The target is a KTSC domain-containing protein from an unclassified *Leifsonia* bacterium, and the binder is a minibinder of 83 residues built largely from helices. The chemical problem is one of mixed character. The target's site sets greasy and aromatic side chains among acids and bases, with a flexible-looking loop running alongside. A binder must bury the first kind without leaving the second unpaired. Which of its positions matter, and how exacting is each?

Target sequence: MNHEQYVQKMSEIGYSREDAEDLIWLSKDSSDLVLRTFNFVPTAEGLYEIWISGDRDDFFRVSGPNGEEFLGTLSDAYEYVFERKRKWREKQARAQQQPE

Starting binder sequence: SMSEEEIGQFVLNLVKQAQADKAGKFTIEDVVSYIKKNPTLKEALEALRQLGKTDPEAKEALQIIEDFIVDNLPYPDFDFDDQ

Computed backbone of the complex, before any changes:
């Protein structure tokens, strides 16, 4: 998944281009982190970590599919963000339709 | 002060308490707000991740907290002040 594919897939689940792009910060290194985004931090091996924080300058690495800290290609990082937001939208839709 | 294992178990117990509260008086949002101050969000989640290497409930609790934080990104309501 490249940037334009990510934007297209996000639009299919209700995100504008601007909102989809604003979710991601392509960091130069681990000292270049932005609050309230998914920070894609490159490693020496050309793979990426994903760092997030909420309302504070208190950053942590997200978990990957193995339960260990996420480490993947740039494509994997874009897919992580899309899959997280797709699952969120799906969860909200199911909660609204759940029978009593 | 608490050890890393004690912090992990404490956070796990908070998540269990929030999940059990059907009245909604104590939620995952409250857990996140609490662990930000005691000790910090990073320390709490790292402790929980370490505990989760041997405790499947802690592994699941970490996912629940991460899902909450991730699902609240971005903050679209902050754009309402453009008037």
């Amino acid at each position: 998944m490249n940037h334009e594919q990510y934007v297209q897939k996000m639009s299919e689940i209700g995100y504008s281009r601007e909102d989809a792009e604003d979710l991601i910060w392509l960091s130069k290194d681990s000292s270049d982190l932005v609050l309230r985004t998914f920070n894609f931090v490159p490693t020496a091996e050309g793979l990426y970590e994903i760092w997030i924080s909420g309302d504070r300058d208190d950053f942590f690495r997200v978990s990957g599919p193995n339960g260990e800290e996420f480490l993947g290609t740039l494509s994997d990082a874009y897919e992580y963000v899309f899959e997280r937001k797709r699952k969120w939208r799906e969860k909200q839709a199911r909660a609204q339709q759940q029978p009593e | 002060s608490m050890s890393e294992e004690e912090i992990g178990q404490f956070v796990l117990n908070l998540v269990k308490q929030a999940q059990a509260d059907k009245a909604g008086k104590f939620t995952i949002e409250d857990v996140v707000s609490y662990i930000k101050k005691n000790p910090t969000l990073k320390e709490a989640l790292e402790a929980l991740r370490q505990l989760g290497k041997t405790d499947p409930e802690a592994k699941e609790a970490l996912q629940i907290i991460e899902d909450f934080i991730v699902d609240n990104l971005p903050y679209p309501d902050f754009d309402f002040d453009d008037q």

The structures are computed models, and every verdict on binding rests on a calculated estimate of the interface, not on a measurement. Each variant is compared with the parent sequence, the best design so far, and replaces it only if predicted to bind better.

The first variant is P39F, in a binder loop. Pro39 has no steady contact with the target. With P39F, binding is predicted to improve over the parent sequence, so Phe39 is carried forward. Yet the new ring makes no steady contact either, and the modelled contacts leave the gain unexplained.

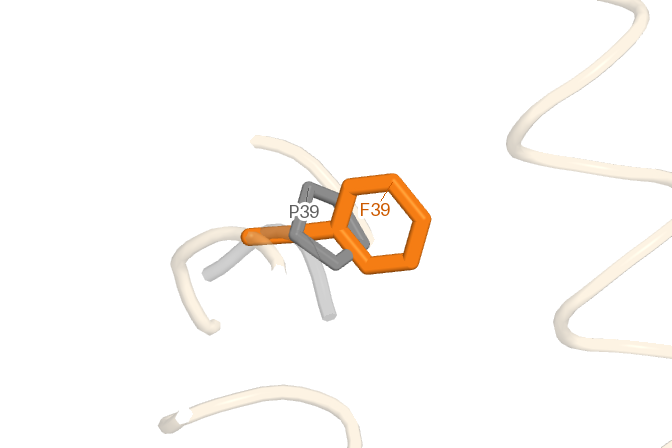
Close-up of P39F, with the binder's old side chain in gray and the new one in orange; the target's residues are blue in such views, but none lies close enough to be drawn here. In every panel, a dashed line is a polar contact in that particular model; the text goes by what most predictions agree on, which may be fewer bonds.

Next comes Q63K + V70Q + P74F + Y75N, around the binder's fourth helix. Val70 packs on the target's Phe38 and Arg84, and its backbone hydrogen bonds to Lys85; Pro74 packs on Leu23; Gln63 and Tyr75 make no steady contact. The binder's grip on the target is predicted to be tightened by this alteration, and all four replacements are kept. The pose shifts. Gln70 now hydrogen bonds to the target's Tyr80 and Arg84, Phe74 packs on Arg36, Thr37, Phe38 and Ile52, and Asn75 bonds to Lys85 and packs on Trp88. Added aromatic and polar contacts probably help, though the four shares cannot be separated.

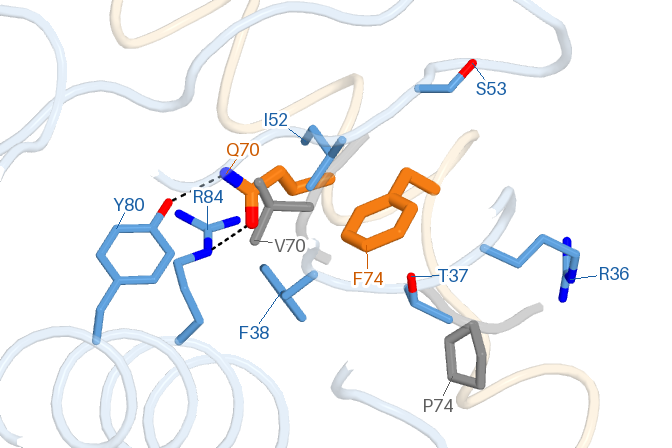
Close-up of V70Q and P74F, with the target's Arg36, Thr37, Phe38, Ile52, Ser53, Tyr80 and Arg84.

The next variant is K42Q + R49Y + Q70W + D77W. In the parent sequence, Lys42 packs on the target's Trp51, Phe59 and Phe60. Arg49 bonds to Ser63 and to the backbone of Arg61 and Gly67, and pairs with Glu69. Gln70 has the contacts just described, and Asp77 pairs with Lys85 and Arg89. Evaluated together, these replacements give a binder predicted to bind far more weakly than the parent sequence. No reliable arrangement emerges from the model, so new contacts cannot be read. Losing two charged partners at once may contribute, but no single replacement can be blamed.

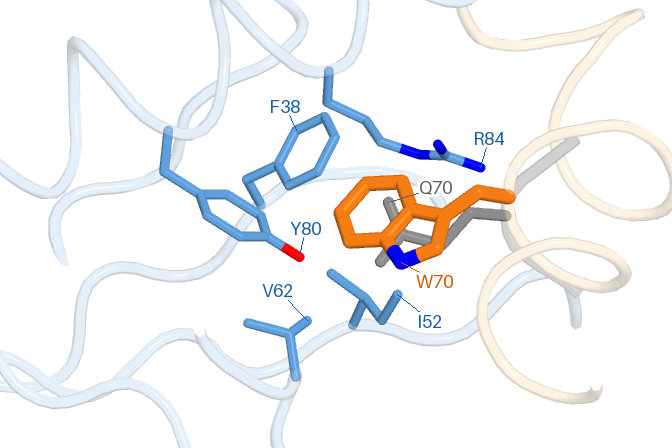
Close-up of Q70W, with the target's Phe38, Ile52, Val62, Tyr80 and Arg84.

F74W exchanges one aromatic residue for a larger one at the end of the fourth helix, where Phe74 packs on the target's Arg36, Thr37, Phe38 and Ile52. In simulations of the complex, this variant is predicted to bind less favorably than the parent sequence. The pose shifts: Trp74 gains a hydrogen bond to the backbone of Arg36 and reaches Leu23, but leaves Phe38 and Ile52. The bulkier ring probably fits this pocket less well.

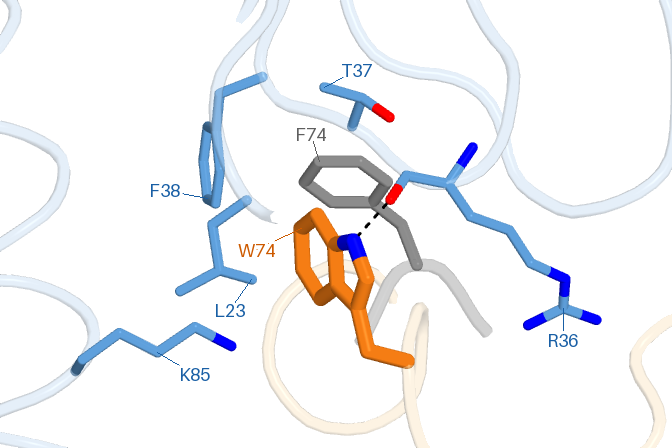
Close-up of F74W, the old binder laid onto the new pose, with the target's Leu23, Arg36, Thr37, Phe38 and Lys85.

R49K keeps the positive charge on the binder's third helix, where Arg49 bonds to the target's Ser63 and to the backbone of Arg61 and Gly67, while pairing with Glu69. On the computed evidence, R49K is a heavy loss for binding. The modelled complex is too uncertain to show what Lys49 touches. Lysine has fewer hydrogen-bonding groups than arginine, which may be why charge alone does not suffice.

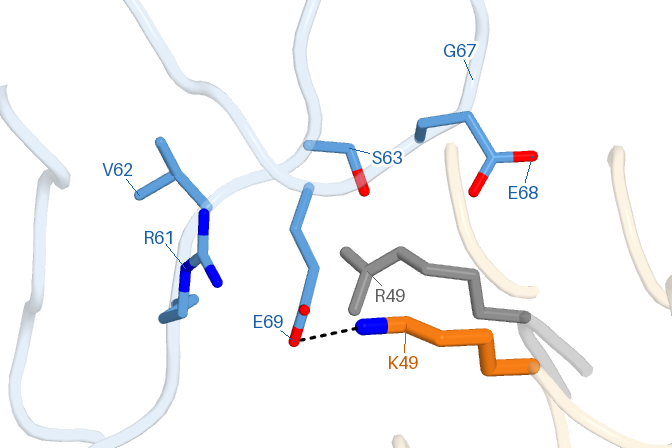
Close-up of R49K, with the target's Arg61, Val62, Ser63, Gly67, Glu68 and Glu69.

E66I acts on the fourth helix, where the binder's Glu66 hydrogen bonds to the side chain and backbone of the target's Ser63 and packs on Val62. With E66I, binding is predicted to deteriorate greatly versus the parent sequence. Again the model offers no trustworthy pose. An isoleucine side chain cannot hydrogen bond, so Ser63 probably loses its polar partner.

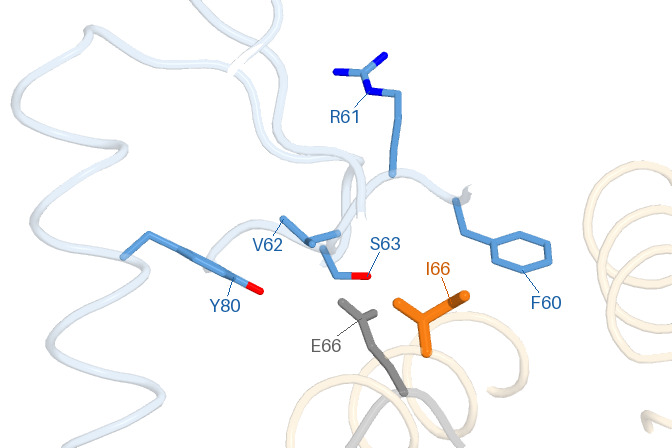
Close-up of E66I, with the target's Phe60, Arg61, Val62, Ser63 and Tyr80.

L62Y lies one turn earlier on the same helix, where Leu62 only grazes the target's Ser63 and Gly67. The binder's grip on the target is predicted to be much loosened by this replacement. Tyr62 does gain a hydrogen bond to the backbone of Arg61, but the binder's Lys42 loses its packing on the target's Trp51 and Phe60. The larger side chain may disturb its surroundings more than the new bond repays.

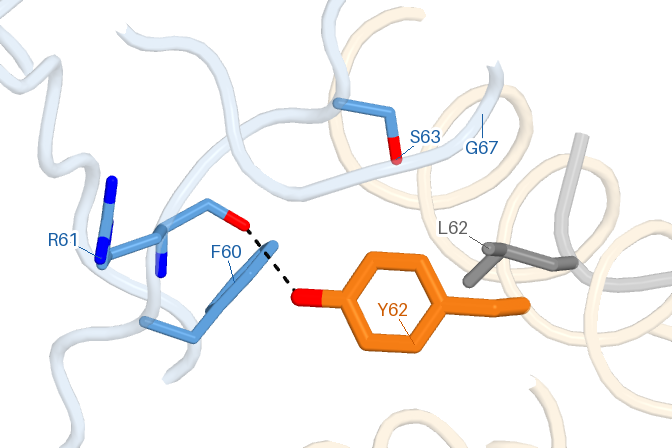
Close-up of L62Y, with the target's Phe60, Arg61, Ser63 and Gly67.

D67K reverses a charge on the fourth helix, where the binder's Asp67 forms a salt bridge with the target's Arg84. Evaluated on its own, this variant is predicted to bind more weakly than the parent sequence. Lys67 has only marginal contact with Arg84, and other contacts, including that of the binder's Pro76 with the target's Leu23, disappear. Two like charges in place of an attractive pair offer a likely reason.

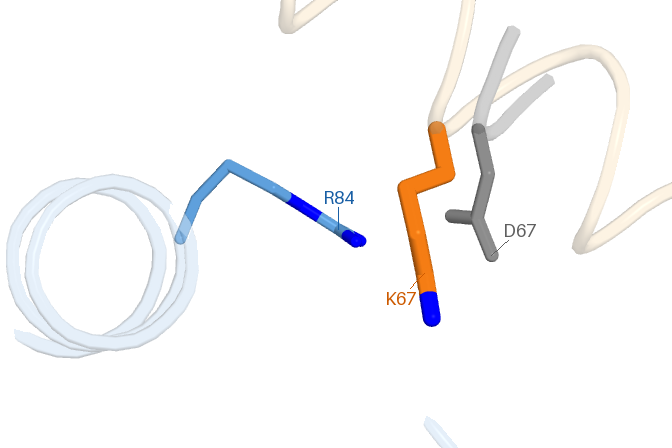
Close-up of D67K, with the target's Arg84.

T40E introduces an acid into the loop before the binder's third helix, where Thr40 lies at the edge of contact with the target's Asp58. In simulations of the complex, this variant is predicted to bind far less favorably than the parent sequence. Glu40 sits near Asp58, and the salt bridges from the binder's Arg49 to Glu69 and from its Asp77 to Arg89 are lost. Repulsion between the two acids is the probable cause.

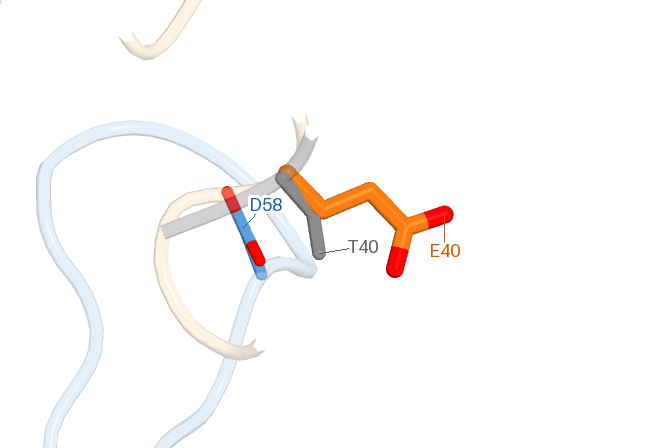
Close-up of T40E, with the target's Asp58.

L62Y + E66D + D67H + P76G alters four neighboring parts of the interface: Leu62 at its margin, Glu66 on the target's Ser63 and Val62, Asp67 paired with Arg84, and Pro76 packed on Leu23. By the predictions, the combination is a severe loss for binding. Its contacts cannot be assigned with confidence. L62Y alone is already predicted to be costly, so this variant says little about the other three.

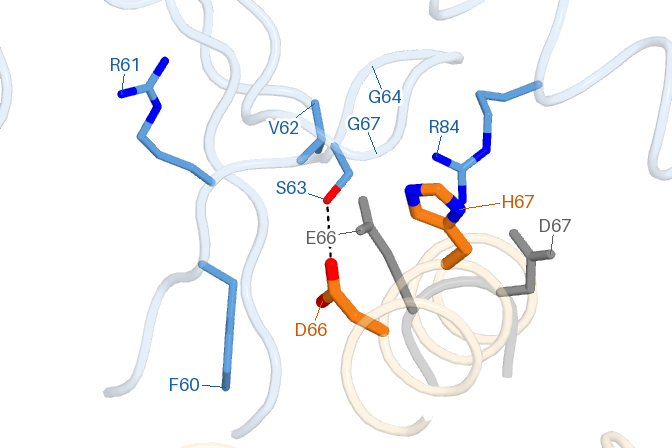
Close-up of E66D and D67H, with the target's Phe60, Arg61, Val62, Ser63, Gly64, Gly67 and Arg84.

R49S returns to the arginine that engages the target's Ser63, Glu69 and nearby loop backbone. With R49S, binding is predicted to deteriorate sharply versus the parent sequence. The model does not settle on a dependable pose. Serine is short and uncharged, so it probably cannot replace either the reach or the salt bridge of Arg49.

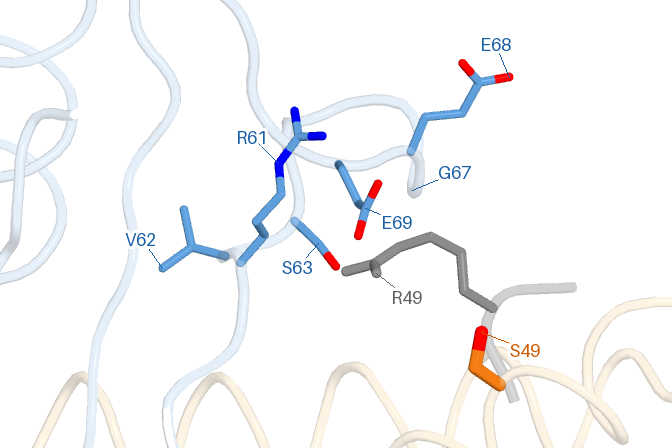
Close-up of R49S, with the target's Arg61, Val62, Ser63, Gly67, Glu68 and Glu69.

L41M + E66F + I69F + F80Y changes mostly nonpolar positions. The binder's Leu41 packs on the target's Asp58 and Phe60, Ile69 on Phe60, and Phe80 on Tyr15, Asp19 and Leu23, while Glu66 bonds to Ser63. The altered binder's grip on the target is predicted to be greatly loosened. With the pose unresolved, no new contacts can be named. Loss of the acid at 66 is a plausible contributor, but its share is unknown.

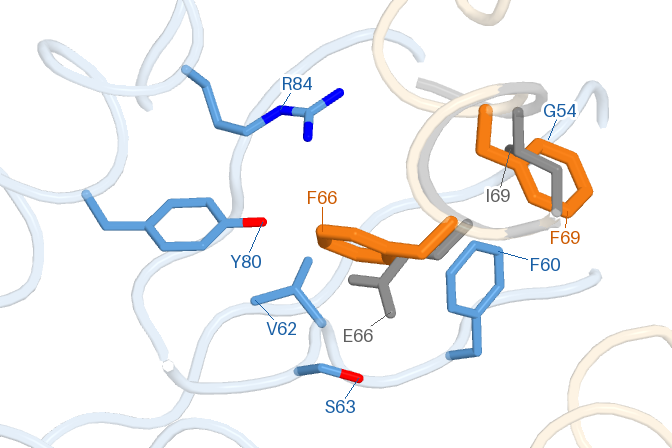
Close-up of E66F and I69F, the variant laid onto the earlier design's pose, with the target's Gly54, Phe60, Val62, Ser63, Tyr80 and Arg84.

L41Y + E66D + D77G + F80E again touches Leu41, Glu66 and Phe80, and adds Asp77, which bonds to the target's Tyr15 and Trp88 and pairs with Lys85 and Arg89. Evaluated as a set, they give a binder predicted to bind far more weakly than the parent sequence. Tyr41 adds packing on Gly54, and Asp66 keeps its bonds to Ser63 but not the packing on Val62. Gly77 and Glu80 make no steady contact. The emptied positions 77 and 80 probably matter, though the set does not isolate them.

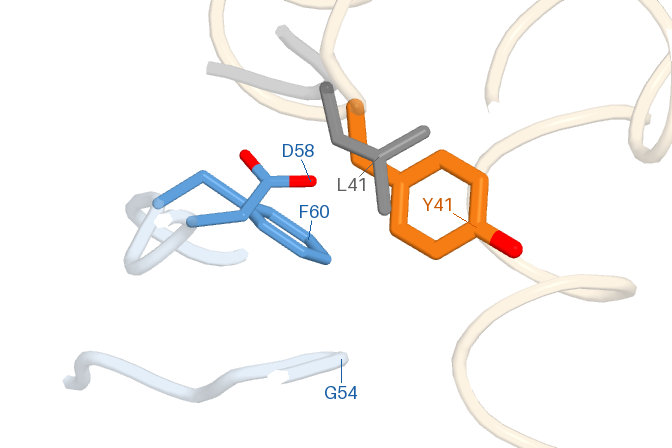
Close-up of L41Y, with the target's Gly54, Asp58 and Phe60.

L41R + F74M + N75K + F80R changes Leu41 and Phe80 once more, along with Phe74 on its largely nonpolar patch and Asn75, which bonds to the target's Lys85 and packs on Trp88. In simulations of the complex, this variant is predicted to bind far less favorably than the parent sequence. Arg41 pairs with Asp55 but sits near Arg56, and the binder's Lys36 loses its own bridge to Asp55. Met74 keeps the contacts of Phe74, whereas Lys75 and Arg80 hold none. Those two losses may weigh most, but this remains unproven.

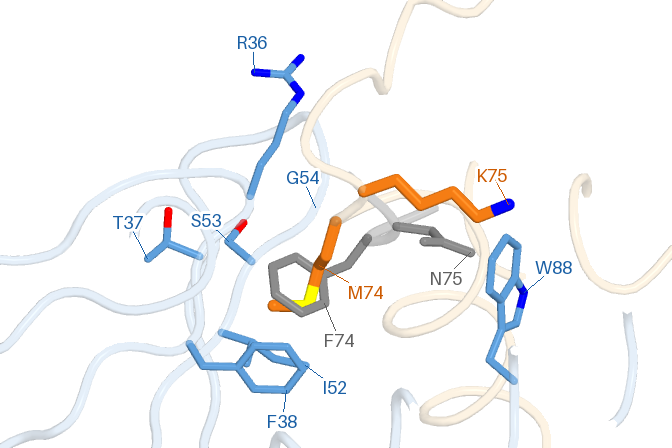
Close-up of F74M and N75K, with the target's Arg36, Thr37, Phe38, Ile52, Ser53, Gly54 and Trp88.

I28L + Y34E + L41H + D77G combines two second-helix positions without steady target contact, Ile28 and Tyr34, with the contacting residues Leu41 and Asp77. By the predictions, it is a non-event for binding, and the parent sequence stands. His41 packs on the target's Gly54, Asp58 and Phe60, while Gly77 merely grazes Leu23. A gain at 41 may be offsetting a loss at 77.

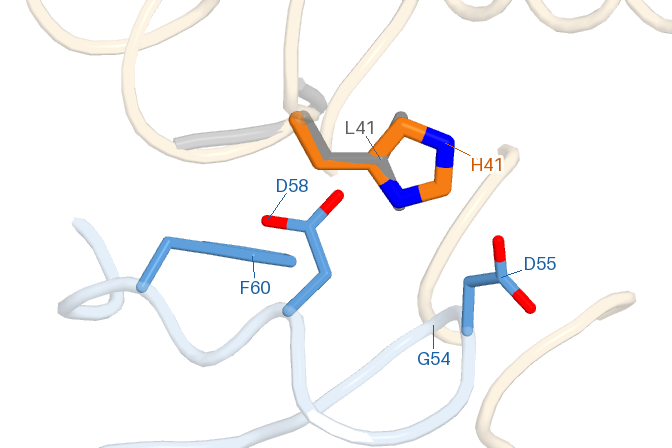
Close-up of L41H in the combined variant, with the target's Gly54, Asp55, Asp58 and Phe60.

L41H is then taken alone, replacing the leucine that packs on the target's Asp58 and Phe60 and whose backbone bonds to Asp58. With L41H, binding is predicted to improve over the parent sequence, and His41 is carried forward. It keeps those contacts and adds Gly54, while the binder's Phe74 gains packing on Ser53. A compact ring that is both aromatic and polar probably suits a spot shared by Phe60 and Asp58.

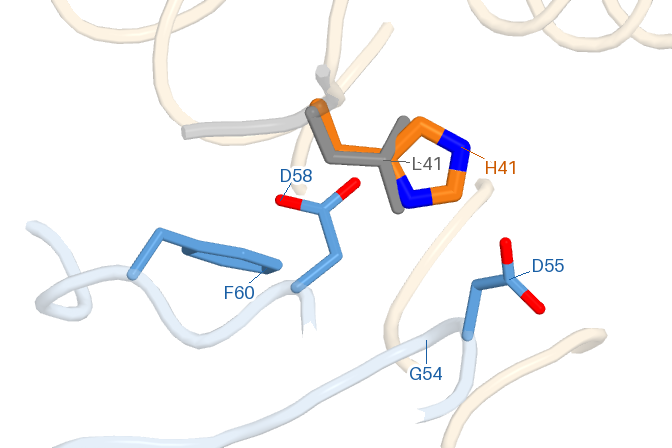
Close-up of L41H alone, with the target's Gly54, Asp55, Asp58 and Phe60.

L45I + K53H + I69M + Q70N follows. The binder's Leu45 and Ile69 pack on the target's Phe60, Lys53 has no steady contact, and Gln70 bonds to Tyr80 and Arg84. The grip of this altered binder is predicted to be much loosened. Ile45 and Met69 still pack on Phe60, and His53 even gains a hydrogen bond to Glu68, but Asn70 loses both of its predecessor's bonds. The shorter side chain at 70 may be at fault; the combination cannot confirm it.

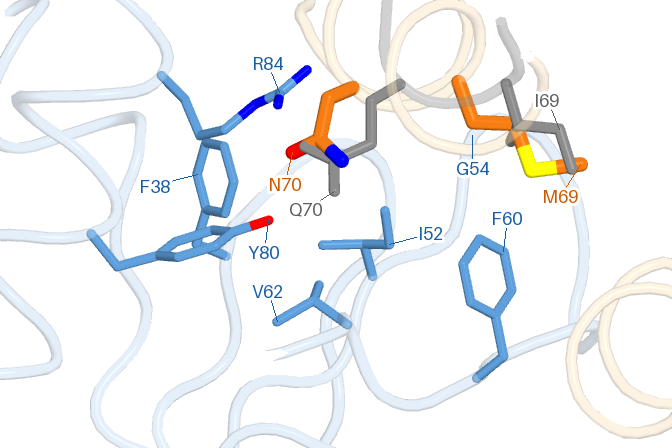
Close-up of Q70N and I69M, with the target's Phe38, Ile52, Gly54, Phe60, Val62, Tyr80 and Arg84.

H41K places a flexible, charged chain where His41 packs on the target's Gly54, Asp58 and Phe60. Evaluated alone, this variant is predicted to bind far more weakly than the parent sequence. Lys41 keeps the backbone bond to Asp58 and the packing on Phe60, but the pose shifts, contact with Gly54 goes, and the binder's Lys36 loses its bridge to Asp55. Lysine has no aromatic ring, and its attraction to nearby acids apparently does not compensate.

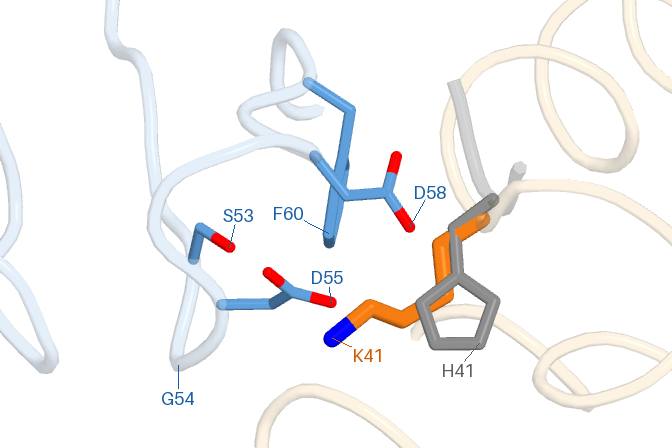
Close-up of H41K, with the target's Ser53, Gly54, Asp55, Asp58 and Phe60.

K36L removes a charge from the second helix, where the binder's Lys36 forms a salt bridge with the target's Asp55. In simulations of the complex, this variant is predicted to bind far less favorably than the parent sequence. Leu36 just reaches Asp58, and the binder's His41 loses Gly54. An uncharged side chain leaves Asp55 without its partner, the likeliest source of the loss.

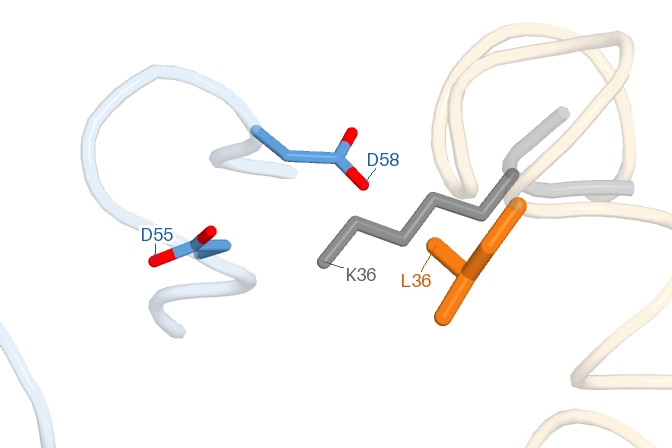
Close-up of K36L, with the target's Asp55 and Asp58.

The overall best is therefore the parent sequence carrying P39F, Q63K, V70Q, P74F, Y75N and L41H, predicted to bind far better than the starting design.

Final binder sequence: SMSEEEIGQFVLNLVKQAQADKAGKFTIEDVVSYIKKNFTHKEALEALRQLGKTDPEAKEALKIIEDFIQDNLFNPDFDFDDQ

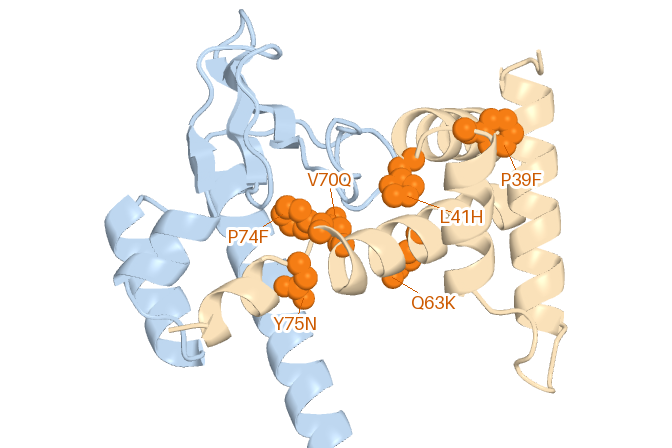
The whole final complex, with the target in pale blue, the binder in pale orange, and the side chains that differ from the start as orange spheres.

What the predictions favor is a binder that matches each charge while filling the greasy patches with side chains of the right size. Toward the target's acids, binder position 36 wants lysine for Asp55, and position 49 wants arginine specifically, since neither lysine nor serine serves beside Glu69 and the Ser63 loop. Position 40 should not carry an acid near Asp58. Position 66 wants glutamate for Ser63; isoleucine fails alone, while aspartate and phenylalanine appear only in losing combinations. Position 67 wants an acid for Arg84, not a lysine.

Among the aromatic positions, 41 favors histidine over leucine, and lysine is to be avoided there. Position 74 favors phenylalanine over tryptophan against Phe38 and Ile52. Position 62, at the edge, does not tolerate tyrosine. Phe80, packed near Tyr15 and Leu23, and Gln70, bonded to Tyr80 and Arg84, look worth keeping, but their replacements were only tried in company. The same doubt covers Asn75 and Asp77, whose contacts with Lys85 seem useful. The benefit of Phe39 remains a prediction without a visible contact to explain it.